# An antibody Fv against a Bacteroidota acylphosphatase

The starting design is an antibody Fv that finds no reliable placement on its target, an acylphosphatase from Bacteroidota. All structures and effects described here come from computation, and none from experiment.

Target sequence: MAQRSVHIIVTGRVQGVGYRWFVTQKAADYKITGWVRNLPDQNIEIVAHGTKPDMEVFIDWVKIGPTRARVLSVSVSDFVTESIPDSFSVR

Starting design: VH: EVQLLESGGGLVQPGGSLRLSCAASGFTFSYSEISWVRQAPGKGLELVSDIVNDFGDYATYYSDSVKDRFTISRDDSKNTLYLQMNSLRAEDTAVYYCTVRRNYTFGYWGQGTLVTVSS VL: DIQLTQSPSSLSASVGDRVTITCRASQSVSKNGVDLLHWYQQKPGKAPKLLIYRGSKLQSGVPSRFSGSGSGTDFTLTISSLQPEDFATYYCQHSVSEPETFGGGTKVEIK

Co-folded model of the target and the binder:
């Protein structure tokens, strides 16, 4: 099962709406490790690691967001790393 | 295993106030998003208010019918959700349910507490 | 705001009947290809119970005679063979945007 590591930028009305908590719950649901944080520009940044099938479902949920969010864009960039964390955290 | 126990309902006159509580156990309360949903006698369901956890900066939602009159809050150290209800009206008469959000749904519910607003 | 209109408002049926309940949304309840419409059962004097989530997914512990179908604006809850314990009111609910709302309910009475 192929591993994926992705860097994600989420734009829109995505801070102050429970987005980071929502992402944390989806990461647990699909065995994704990494982290999520608020950016100073009101966007959300995610670094995520997991299997390809789980990652595809996780990204779909990132595109949805919690009910209060208005997700305008999701930019996903794959990258290669040897350093994969064992948990998912909020920074 | 998940338990939600609402309390604080009762009879109150229009313009009065009540504070509802929901005692929670059987899950990690501090990580949860929790809502109040109400049901007027013989009527359907209405989402009243919702509060997210610390990671969501305790963001809140209020239906337009209760905005500026009701205040949702939580005390994570006591595993308790609250609803402060001020300026009560007859149309606020309902059973009030505490419910935990899961995957966009209302996944776990308490038994409800009745609020009656009557002159 | 998104209006959810359920029909019928009530029905009577016999044990063993196939029952269908519809929920129509005034706007799409799909977000990025996912239908955020859910079905609940409520028995008299009890809290609601989740049956179906995201249009068609069966909640754990719910009998397989319950199924959900539809997409976008038109959704159906089906009970393939009505049982005596299925006497209840059924609600649809959307979670796509604020305000999150419930349908008006469909009361199912068993003859």
């Amino acid at each position: 099962m192929a591993q994926r590591s992705v860097h994600i930028i989420v734009t829109g009305r995505v801070q102050g709406v429970g987005y980071r908590w929502f992402v944390t719950q989806k990461a647990a649901d699909y065995k994704i490790t990494g982290w999520v944080r608020n950016l100073p520009d009101q966007n959300i940044e995610i670094v995520a690691h997991g299997t390809k099938p789980d990652m595809e479902v996780f990204i779909d949920w990132v595109k949805i967001g919690p009910t209060r969010a208005r997700v305008l864009s999701v930019s996903v960039s794959d990258f290669v790393t040897e350093s994969i964390p064992d948990s998912f955290s909020v920074r | 295993e998940v338990q939600l126990l609402e309390s604080g309902g009762g009879l109150v006159q229009p313009g009065g106030s009540l504070r509802l509580s929901c005692a929670a156990s059987g899950f990690t309360f501090s990580y949860s998003e929790i809502s109040w949903v109400r049901q007027a006698p013989g009527k359907g369901l209405e989402l009243v208010s919702d509060i997210v956890n610390d990671f969501g900066d305790y963001a809140t939602y209020y239906s337009d019918s209760v905005k500026d009159r009701f205040t949702i809050s939580r005390d994570d150290s006591k595993n308790t959700l609250y609803l402060q209800m001020n300026s009560l009206r007859a149309e606020d008469t309902a059973v009030y349910y505490c419910t935990v959000r899961r995957n966009y749904t209302f996944g776990y519910w308490g038994q409800g507490t009745l609020v009656t607003v009557s002159s | 705001d998104i209006q959810l209109t359920q029909s019928p408002s009530s029905l009577s049926a016999s044990v063993g009947d196939r029952v269908t309940i519809t929920c129509r949304a005034s706007q799409s309840v799909s977000k990025n290809g996912v239908d955020l419409l859910h079905w609940y059962q409520q028995k008299p004097g009890k809290a609601p119970k989740l049956l179906i989530y995201r249009g068609s997914k069966l909640q754990s512990g719910v009998p397989s005679r319950f199924s959900g179908s539809g997409s976008g604006t038109d959704f159906t809850l089906t009970i393939s063979s009505l049982q005596p314990e299925d006497f209840a009111t059924y609600y649809c609910q959307h979670s796509v945007s604020e305000p999150e709302t419930f349908g008006g309910g469909t009361k199912v009475e068993i003859k």

Residues marked VH or VL belong to the antibody, and all others to the target. Numbering runs sequentially along each chain and follows no antibody scheme. Each candidate is built on the current lead, the best design so far, and compared with it.

## CDR-L1, CDR-H1 and CDR-H2

What does VL Lys31→Trp do in CDR-L1, where the lysine has no assignable partner?

The predicted effect is negative. Exchanging a flexible charge for a large aromatic ring leaves the Fv without a settled position, so no contact can explain the decline.

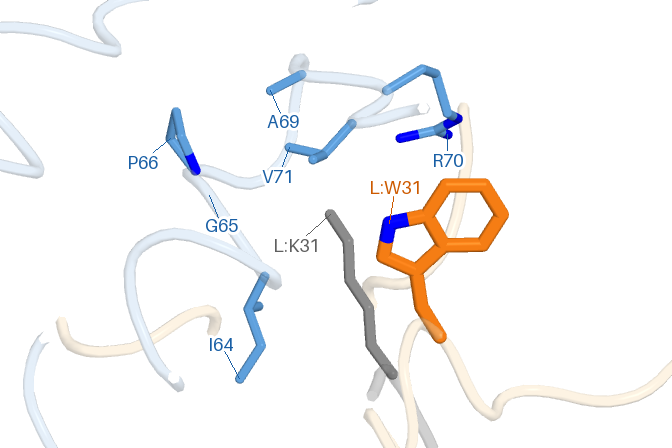
VL Lys31→Trp near the target's Ile64, Gly65 and Pro66, with the old side chain gray, the new one orange and target residues blue. Only one of the repeated predictions is pictured each time, with dashes for its possible hydrogen bonds; the text counts only contacts that most of the models share.

How does VH Asp50→Asn fare in CDR-H2, also at a position with no established contact?

This mutation is computed to be unfavorable. Asparagine keeps the shape and drops the charge, but the complex remains too uncertain to show why that matters.

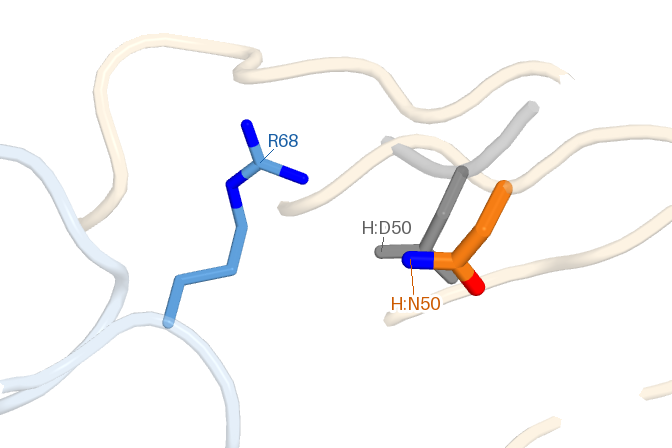
VH Asp50→Asn with the target's Arg68.

What about VH Tyr31→Ala, which removes a CDR-H1 ring with no known partner?

The prediction is essentially unchanged. The Fv still has no dependable placement, and the starting design remains the current lead.

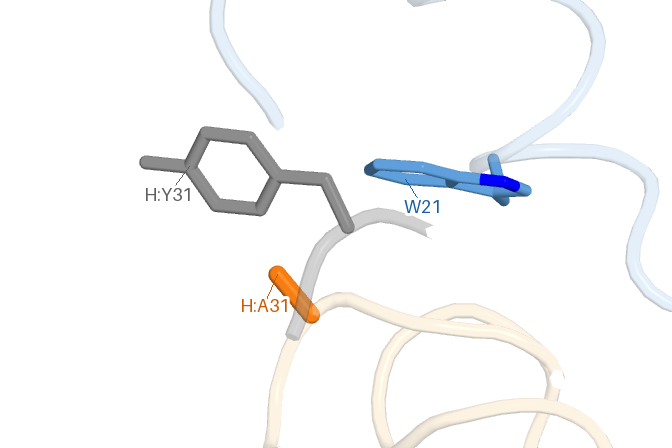
VH Tyr31→Ala with the target's Trp21.

And VH Tyr31→Ala + VL Asn32→Arg, which adds a mutation at an equally unplaced CDR-L1 residue?

The modelled interface improves, and this candidate becomes the current lead. The Fv now sits in a defined position. VH Ala31 rests against Trp21 and hydrogen-bonds to it through its own backbone, while VL Arg32 lies along Lys63 and Ile64. Since the alanine alone makes no difference, the arginine appears to help here, though it may need the alanine to do so.

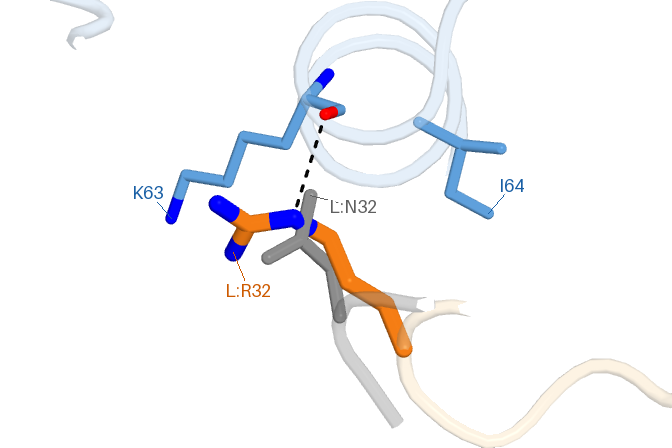
VL Asn32→Arg with the target's Lys63 and Ile64.

## CDR-L3 and CDR-H3

The backbone of VL Ser95, in CDR-L3, hydrogen-bonds to Thr67. What follows from VL Ser95→Gln?

The modelled interface deteriorates sharply, and the Fv loses its defined position. Glutamine has the same backbone atoms, so a plausible reason is that its longer side chain crowds the loop or changes its shape.

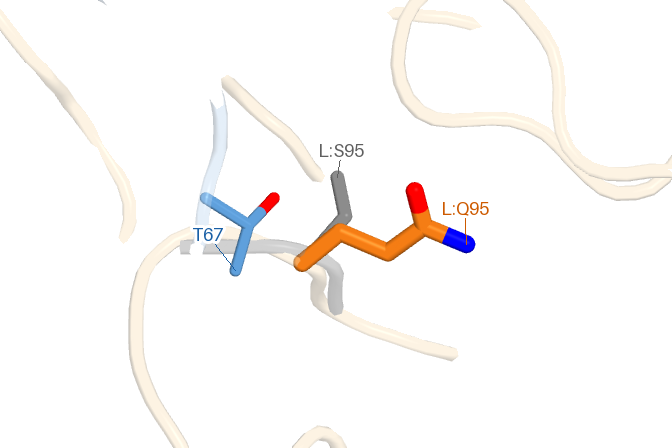
VL Ser95→Gln with the target's Thr67.

VH Tyr104, in CDR-H3, nestles against Phe22, Trp61 and Pro66 and hydrogen-bonds to the backbone of Gly65. What does VH Tyr104→Phe change?

It is predicted to be tolerated, without gain, so the tyrosine stays. Phenylalanine keeps all three packing partners but loses the hydrogen bond, while a new one forms from the VH Ala59 backbone to Arg68. The ring seems to matter more than the hydroxyl in this nonpolar patch.

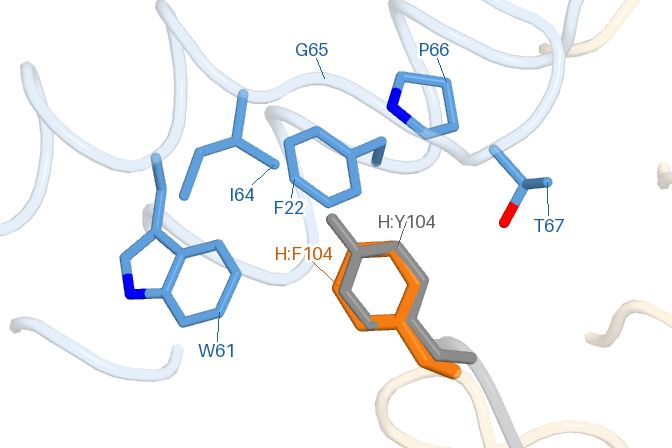
VH Tyr104→Phe with the target's Phe22, Trp61, Gly65 and Pro66.

## The VH loops

VH Glu33, in CDR-H1, only grazes Trp21. What comes of VH Glu33→Met?

The predicted effect is positive, and the methionine joins the current lead. It packs against Trp21, while VH Asn53 gives up its contact with that residue. A flexible, nonpolar side chain probably suits the indole ring better than a carboxylate, which is costly to shield from water.

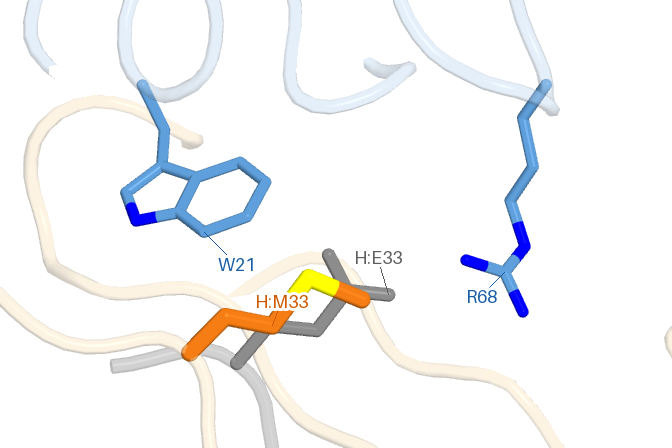
VH Glu33→Met with the target's Trp21 and Arg68.

What happens with VH Asp54→Gly, where the CDR-H2 aspartate just brushes Arg20?

The computed effect is neutral, and the aspartate is kept. Glycine makes no lasting contact with the target, which suggests that this side chain contributes little in the loop's present arrangement.

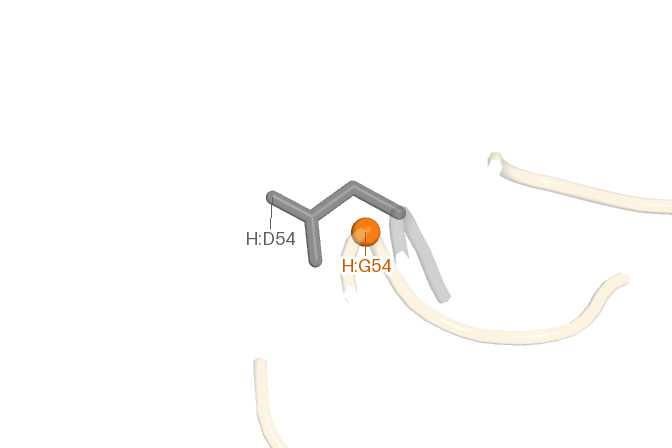
A close-up of VH Asp54→Gly, with no target residue near enough to be drawn.

VH Arg101, in CDR-H3, makes only glancing contact with Trp21. How does the charge reversal VH Arg101→Asp turn out?

It is predicted to be severely damaging, leaving the Fv with no reliable placement. So slight a contact does not explain the result. The arginine may support the shape of CDR-H3 or the local balance of charge.

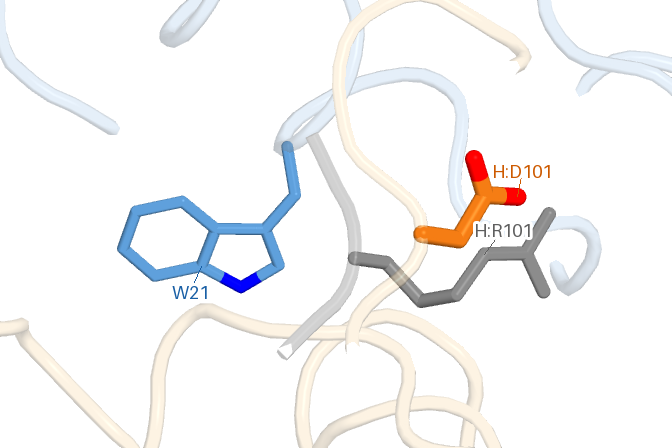
VH Arg101→Asp with the target's Trp21.

In CDR-H2, VH Phe55 leans on Val90, and its backbone hydrogen-bonds to Arg20. What is the effect of VH Phe55→Gly?

The modelled interaction gets much stronger, making this candidate the current lead. Glycine keeps the bond to Arg20 and gives up Val90, and VH Val52 loses contact with Gly18. Meanwhile, VH Asp54 now packs against Gly18 and hydrogen-bonds to its backbone, while its own backbone bonds to Arg20.

Removing the ring probably lets the loop settle against the start of the helix that begins at Tyr19. Exposed backbone NH groups at the start of a helix are natural partners for an aspartate.

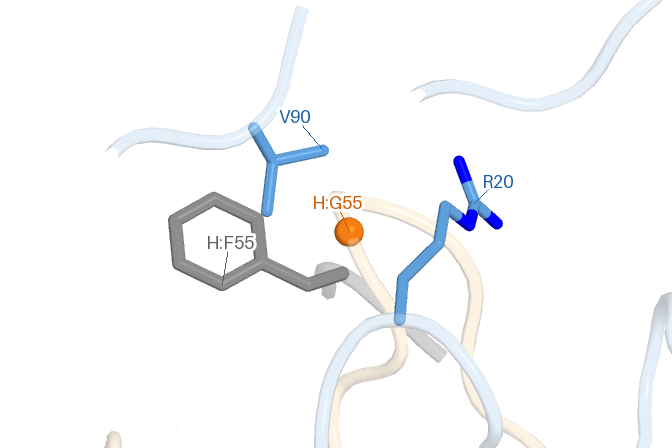
VH Phe55→Gly with the target's Arg20 and Val90.

## CDR-H3 and the VL loops

VH Tyr104 contacts Phe22, Trp61, Gly65 and Pro66, while VL Glu98, in CDR-L3, packs against Arg68 and forms a salt bridge with it. What does VH Tyr104→Trp + VL Glu98→Gln bring?

The pair is computed to be unfavorable and is dropped. The tryptophan keeps Phe22 and Trp61 and reaches Lys26, but loses Gly65 and Pro66. The glutamine still touches Arg68, without the salt bridge.

Elsewhere, VH Asp54 gains a bond to the Tyr19 backbone, and VL Arg54 is no longer close to the like charge of Lys26. A poorer ring fit or the lost charge pair could outweigh these gains, but the two cannot be separated.

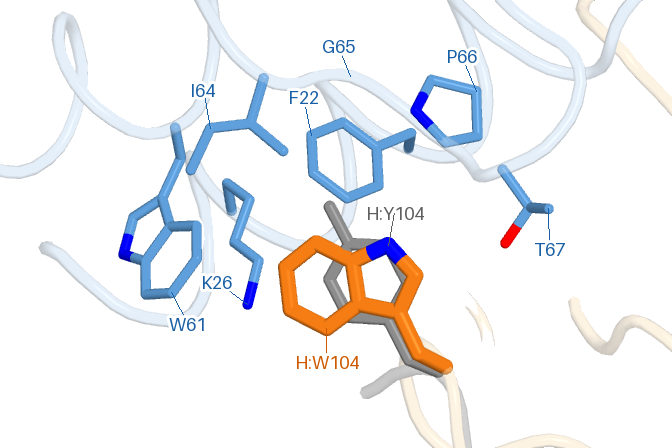
VH Tyr104→Trp with the target's Phe22, Lys26, Trp61, Gly65 and Pro66.

VL Arg32 lies against Ile64 and the similarly charged Lys63, and the VL Ser95 backbone bonds to Thr67. How does VL Arg32→Leu + VL Ser95→Phe compare?

The predicted effect is strongly negative. The leucine packs on Asp60, Trp61 and Ile64, but the phenylalanine holds no steady contact. VH Tyr104 loses Pro66, VL Val34 loses Ile64 and VL Arg54 loses Trp61, despite new hydrogen bonds from VH Asp54 to the Tyr19 backbone and from VL Glu100 to Thr67.

Bulk at VL position 95 is a reasonable suspect, given the earlier glutamine result, but this pair does not isolate it.

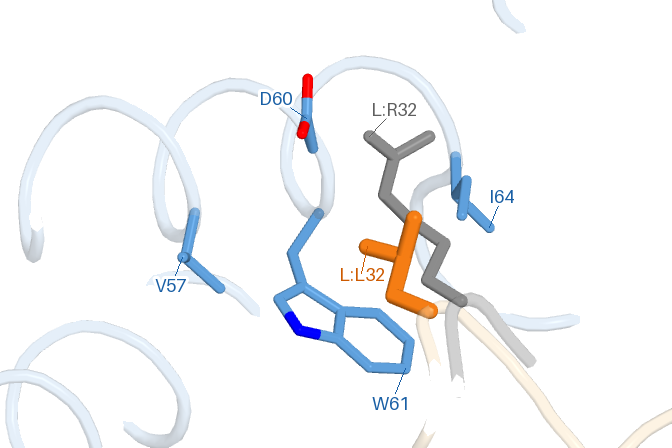
VL Arg32→Leu with the target's Val57, Asp60, Trp61 and Ile64, the old binder laid onto the new pose.

VL Val96, in CDR-L3, sits at the fringe of Thr67. What does VL Val96→Asn do?

The modelled interface is about the same, and the valine remains. Asparagine makes equally faint contact, so polarity probably matters little at this edge.

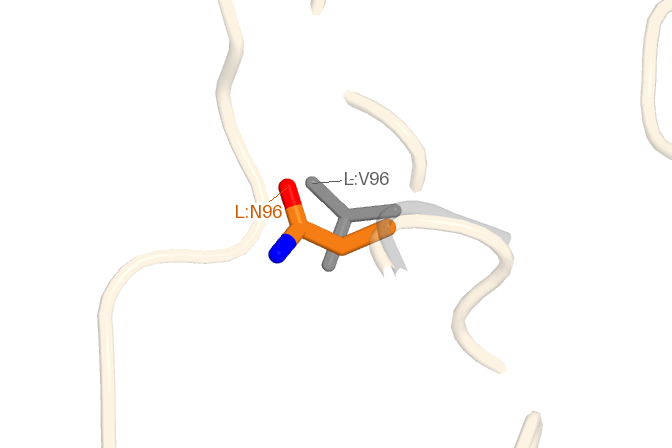
A close-up of VL Val96→Asn, with no target residue within drawing range.

## CDR-H2 and CDR-L1

VH Ala59, in CDR-H2, touches Val17. What results from VH Ala59→Asn?

The computed effect is neutral, leaving the current lead in place. Asparagine packs against Gly16 instead and hydrogen-bonds to the Gly18 backbone, while VH Gly55 loses its bond to Arg20. The gains and losses may simply cancel.

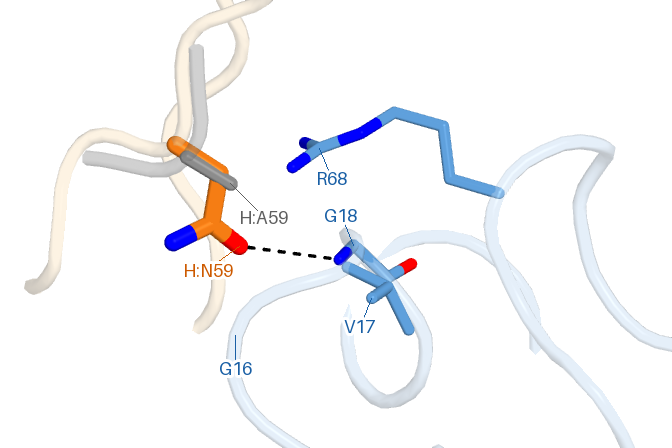
VH Ala59→Asn with the target's Gly16, Val17, Gly18 and Arg68.

VH Gly55 meets the target through a backbone hydrogen bond to Arg20. How does VH Gly55→Trp fare?

The modelled interaction gets much weaker, so glycine stays. Tryptophan keeps that bond and packs against Thr24 and Val90, and VH Val52 regains Gly18. However, VH Asp54 loses its packing and hydrogen bond with Gly18, along with its backbone bond to Arg20. This mirrors the phenylalanine arrangement and suggests that a large ring here costs its neighbor more than it earns for itself.

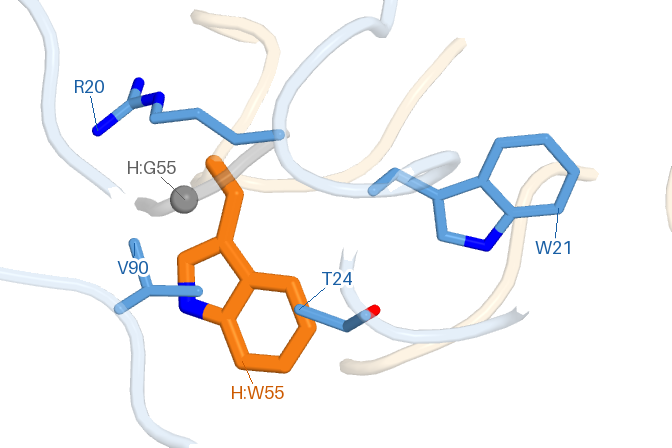
VH Gly55→Trp with the target's Arg20, Trp21, Thr24 and Val90.

VH Asp57, also in CDR-H2, forms a salt bridge with Arg20. What about VH Asp57→Tyr?

The mutation is predicted to be tolerated, but offers no advantage and is not kept. Tyrosine only skims Arg20, and the bond from VH Gly55 disappears too. The salt bridge seems dispensable, perhaps because VH Asp54 also pairs with this arginine.

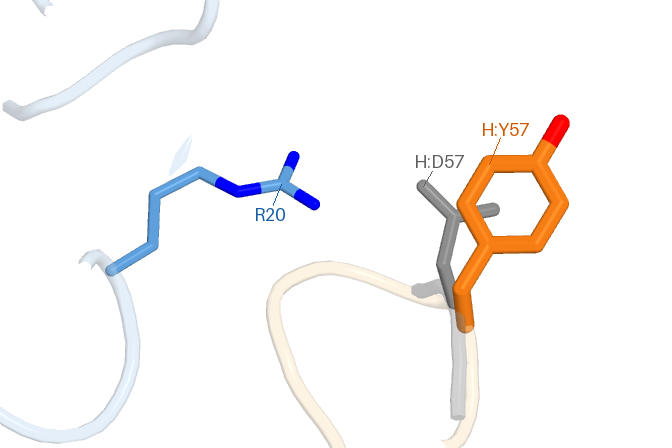
VH Asp57→Tyr with the target's Arg20.

VL Arg32 packs against Lys63 and Ile64, with its charge close to the lysine's. What does the reversion VL Arg32→Asn do?

The prediction hardly moves, and the arginine is retained. Asparagine keeps both packing partners, removes the like-charge pairing and hydrogen-bonds to the Asp60 backbone. Whatever the arginine contributes early on, it appears unnecessary once VH Met33 and VH Gly55 are present.

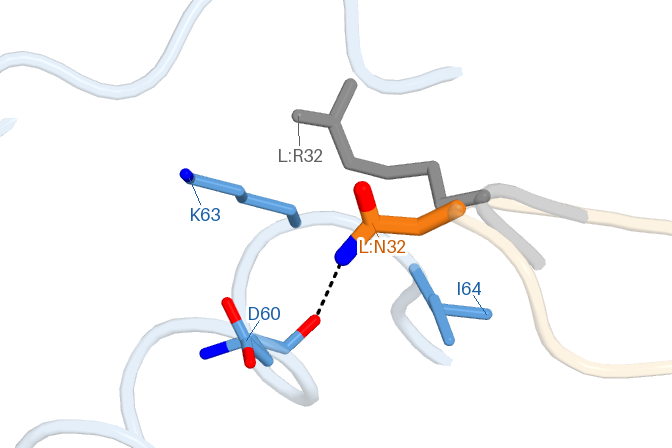
VL Arg32→Asn with the target's Asp60, Lys63 and Ile64.

## What the target wants from a binder

The best design carries VH Tyr31→Ala + VH Glu33→Met + VH Phe55→Gly + VL Asn32→Arg. Its predicted interface is confidently placed and far better than that of the starting design.

Final design: VH: EVQLLESGGGLVQPGGSLRLSCAASGFTFSASMISWVRQAPGKGLELVSDIVNDGGDYATYYSDSVKDRFTISRDDSKNTLYLQMNSLRAEDTAVYYCTVRRNYTFGYWGQGTLVTVSS VL: DIQLTQSPSSLSASVGDRVTITCRASQSVSKRGVDLLHWYQQKPGKAPKLLIYRGSKLQSGVPSRFSGSGSGTDFTLTISSLQPEDFATYYCQHSVSEPETFGGGTKVEIK

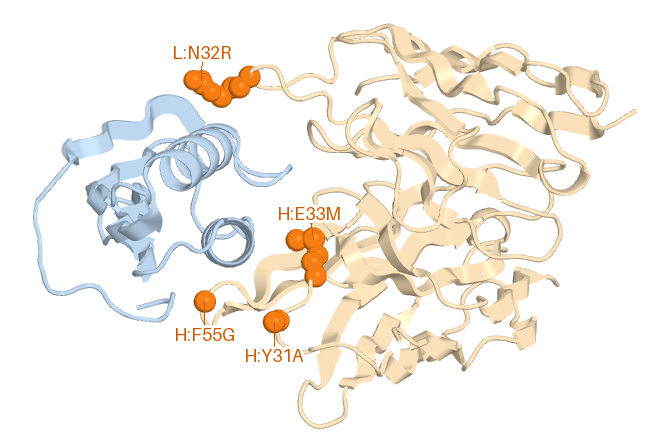
The whole final complex, with the target pale blue, the binder pale orange and side chains that differ from the start as orange spheres.

Around Gly18 to Trp21, the predictions favor a close approach by CDR-H2, with glycine at VH position 55. This appears to let VH Asp54 bond to the backbones of Gly18, Arg20 and Trp21 and form a salt bridge with Arg20. Trp21 is best met by nonpolar residues: VH Met33, with VH Ala31 and VH Val52 alongside.

On the patch formed by Phe22, Trp61 and Pro66, the predictions favor tyrosine or phenylalanine at VH position 104, while VL Lys31 and VL Val34 cover the nearby Ile64. At Thr67 and Arg68, they support keeping the small VL Ser95 and probably the acidic VL Glu98, although the latter is never mutated alone. VH positions 57 and 59 and VL positions 32 and 96 each accept at least one alternative.

The predictions argue against large rings at VH position 55, bulkier side chains at VL position 95 and aspartate in place of VH Arg101. On this surface, a residue's effect on its loop can matter more than the contacts it makes itself.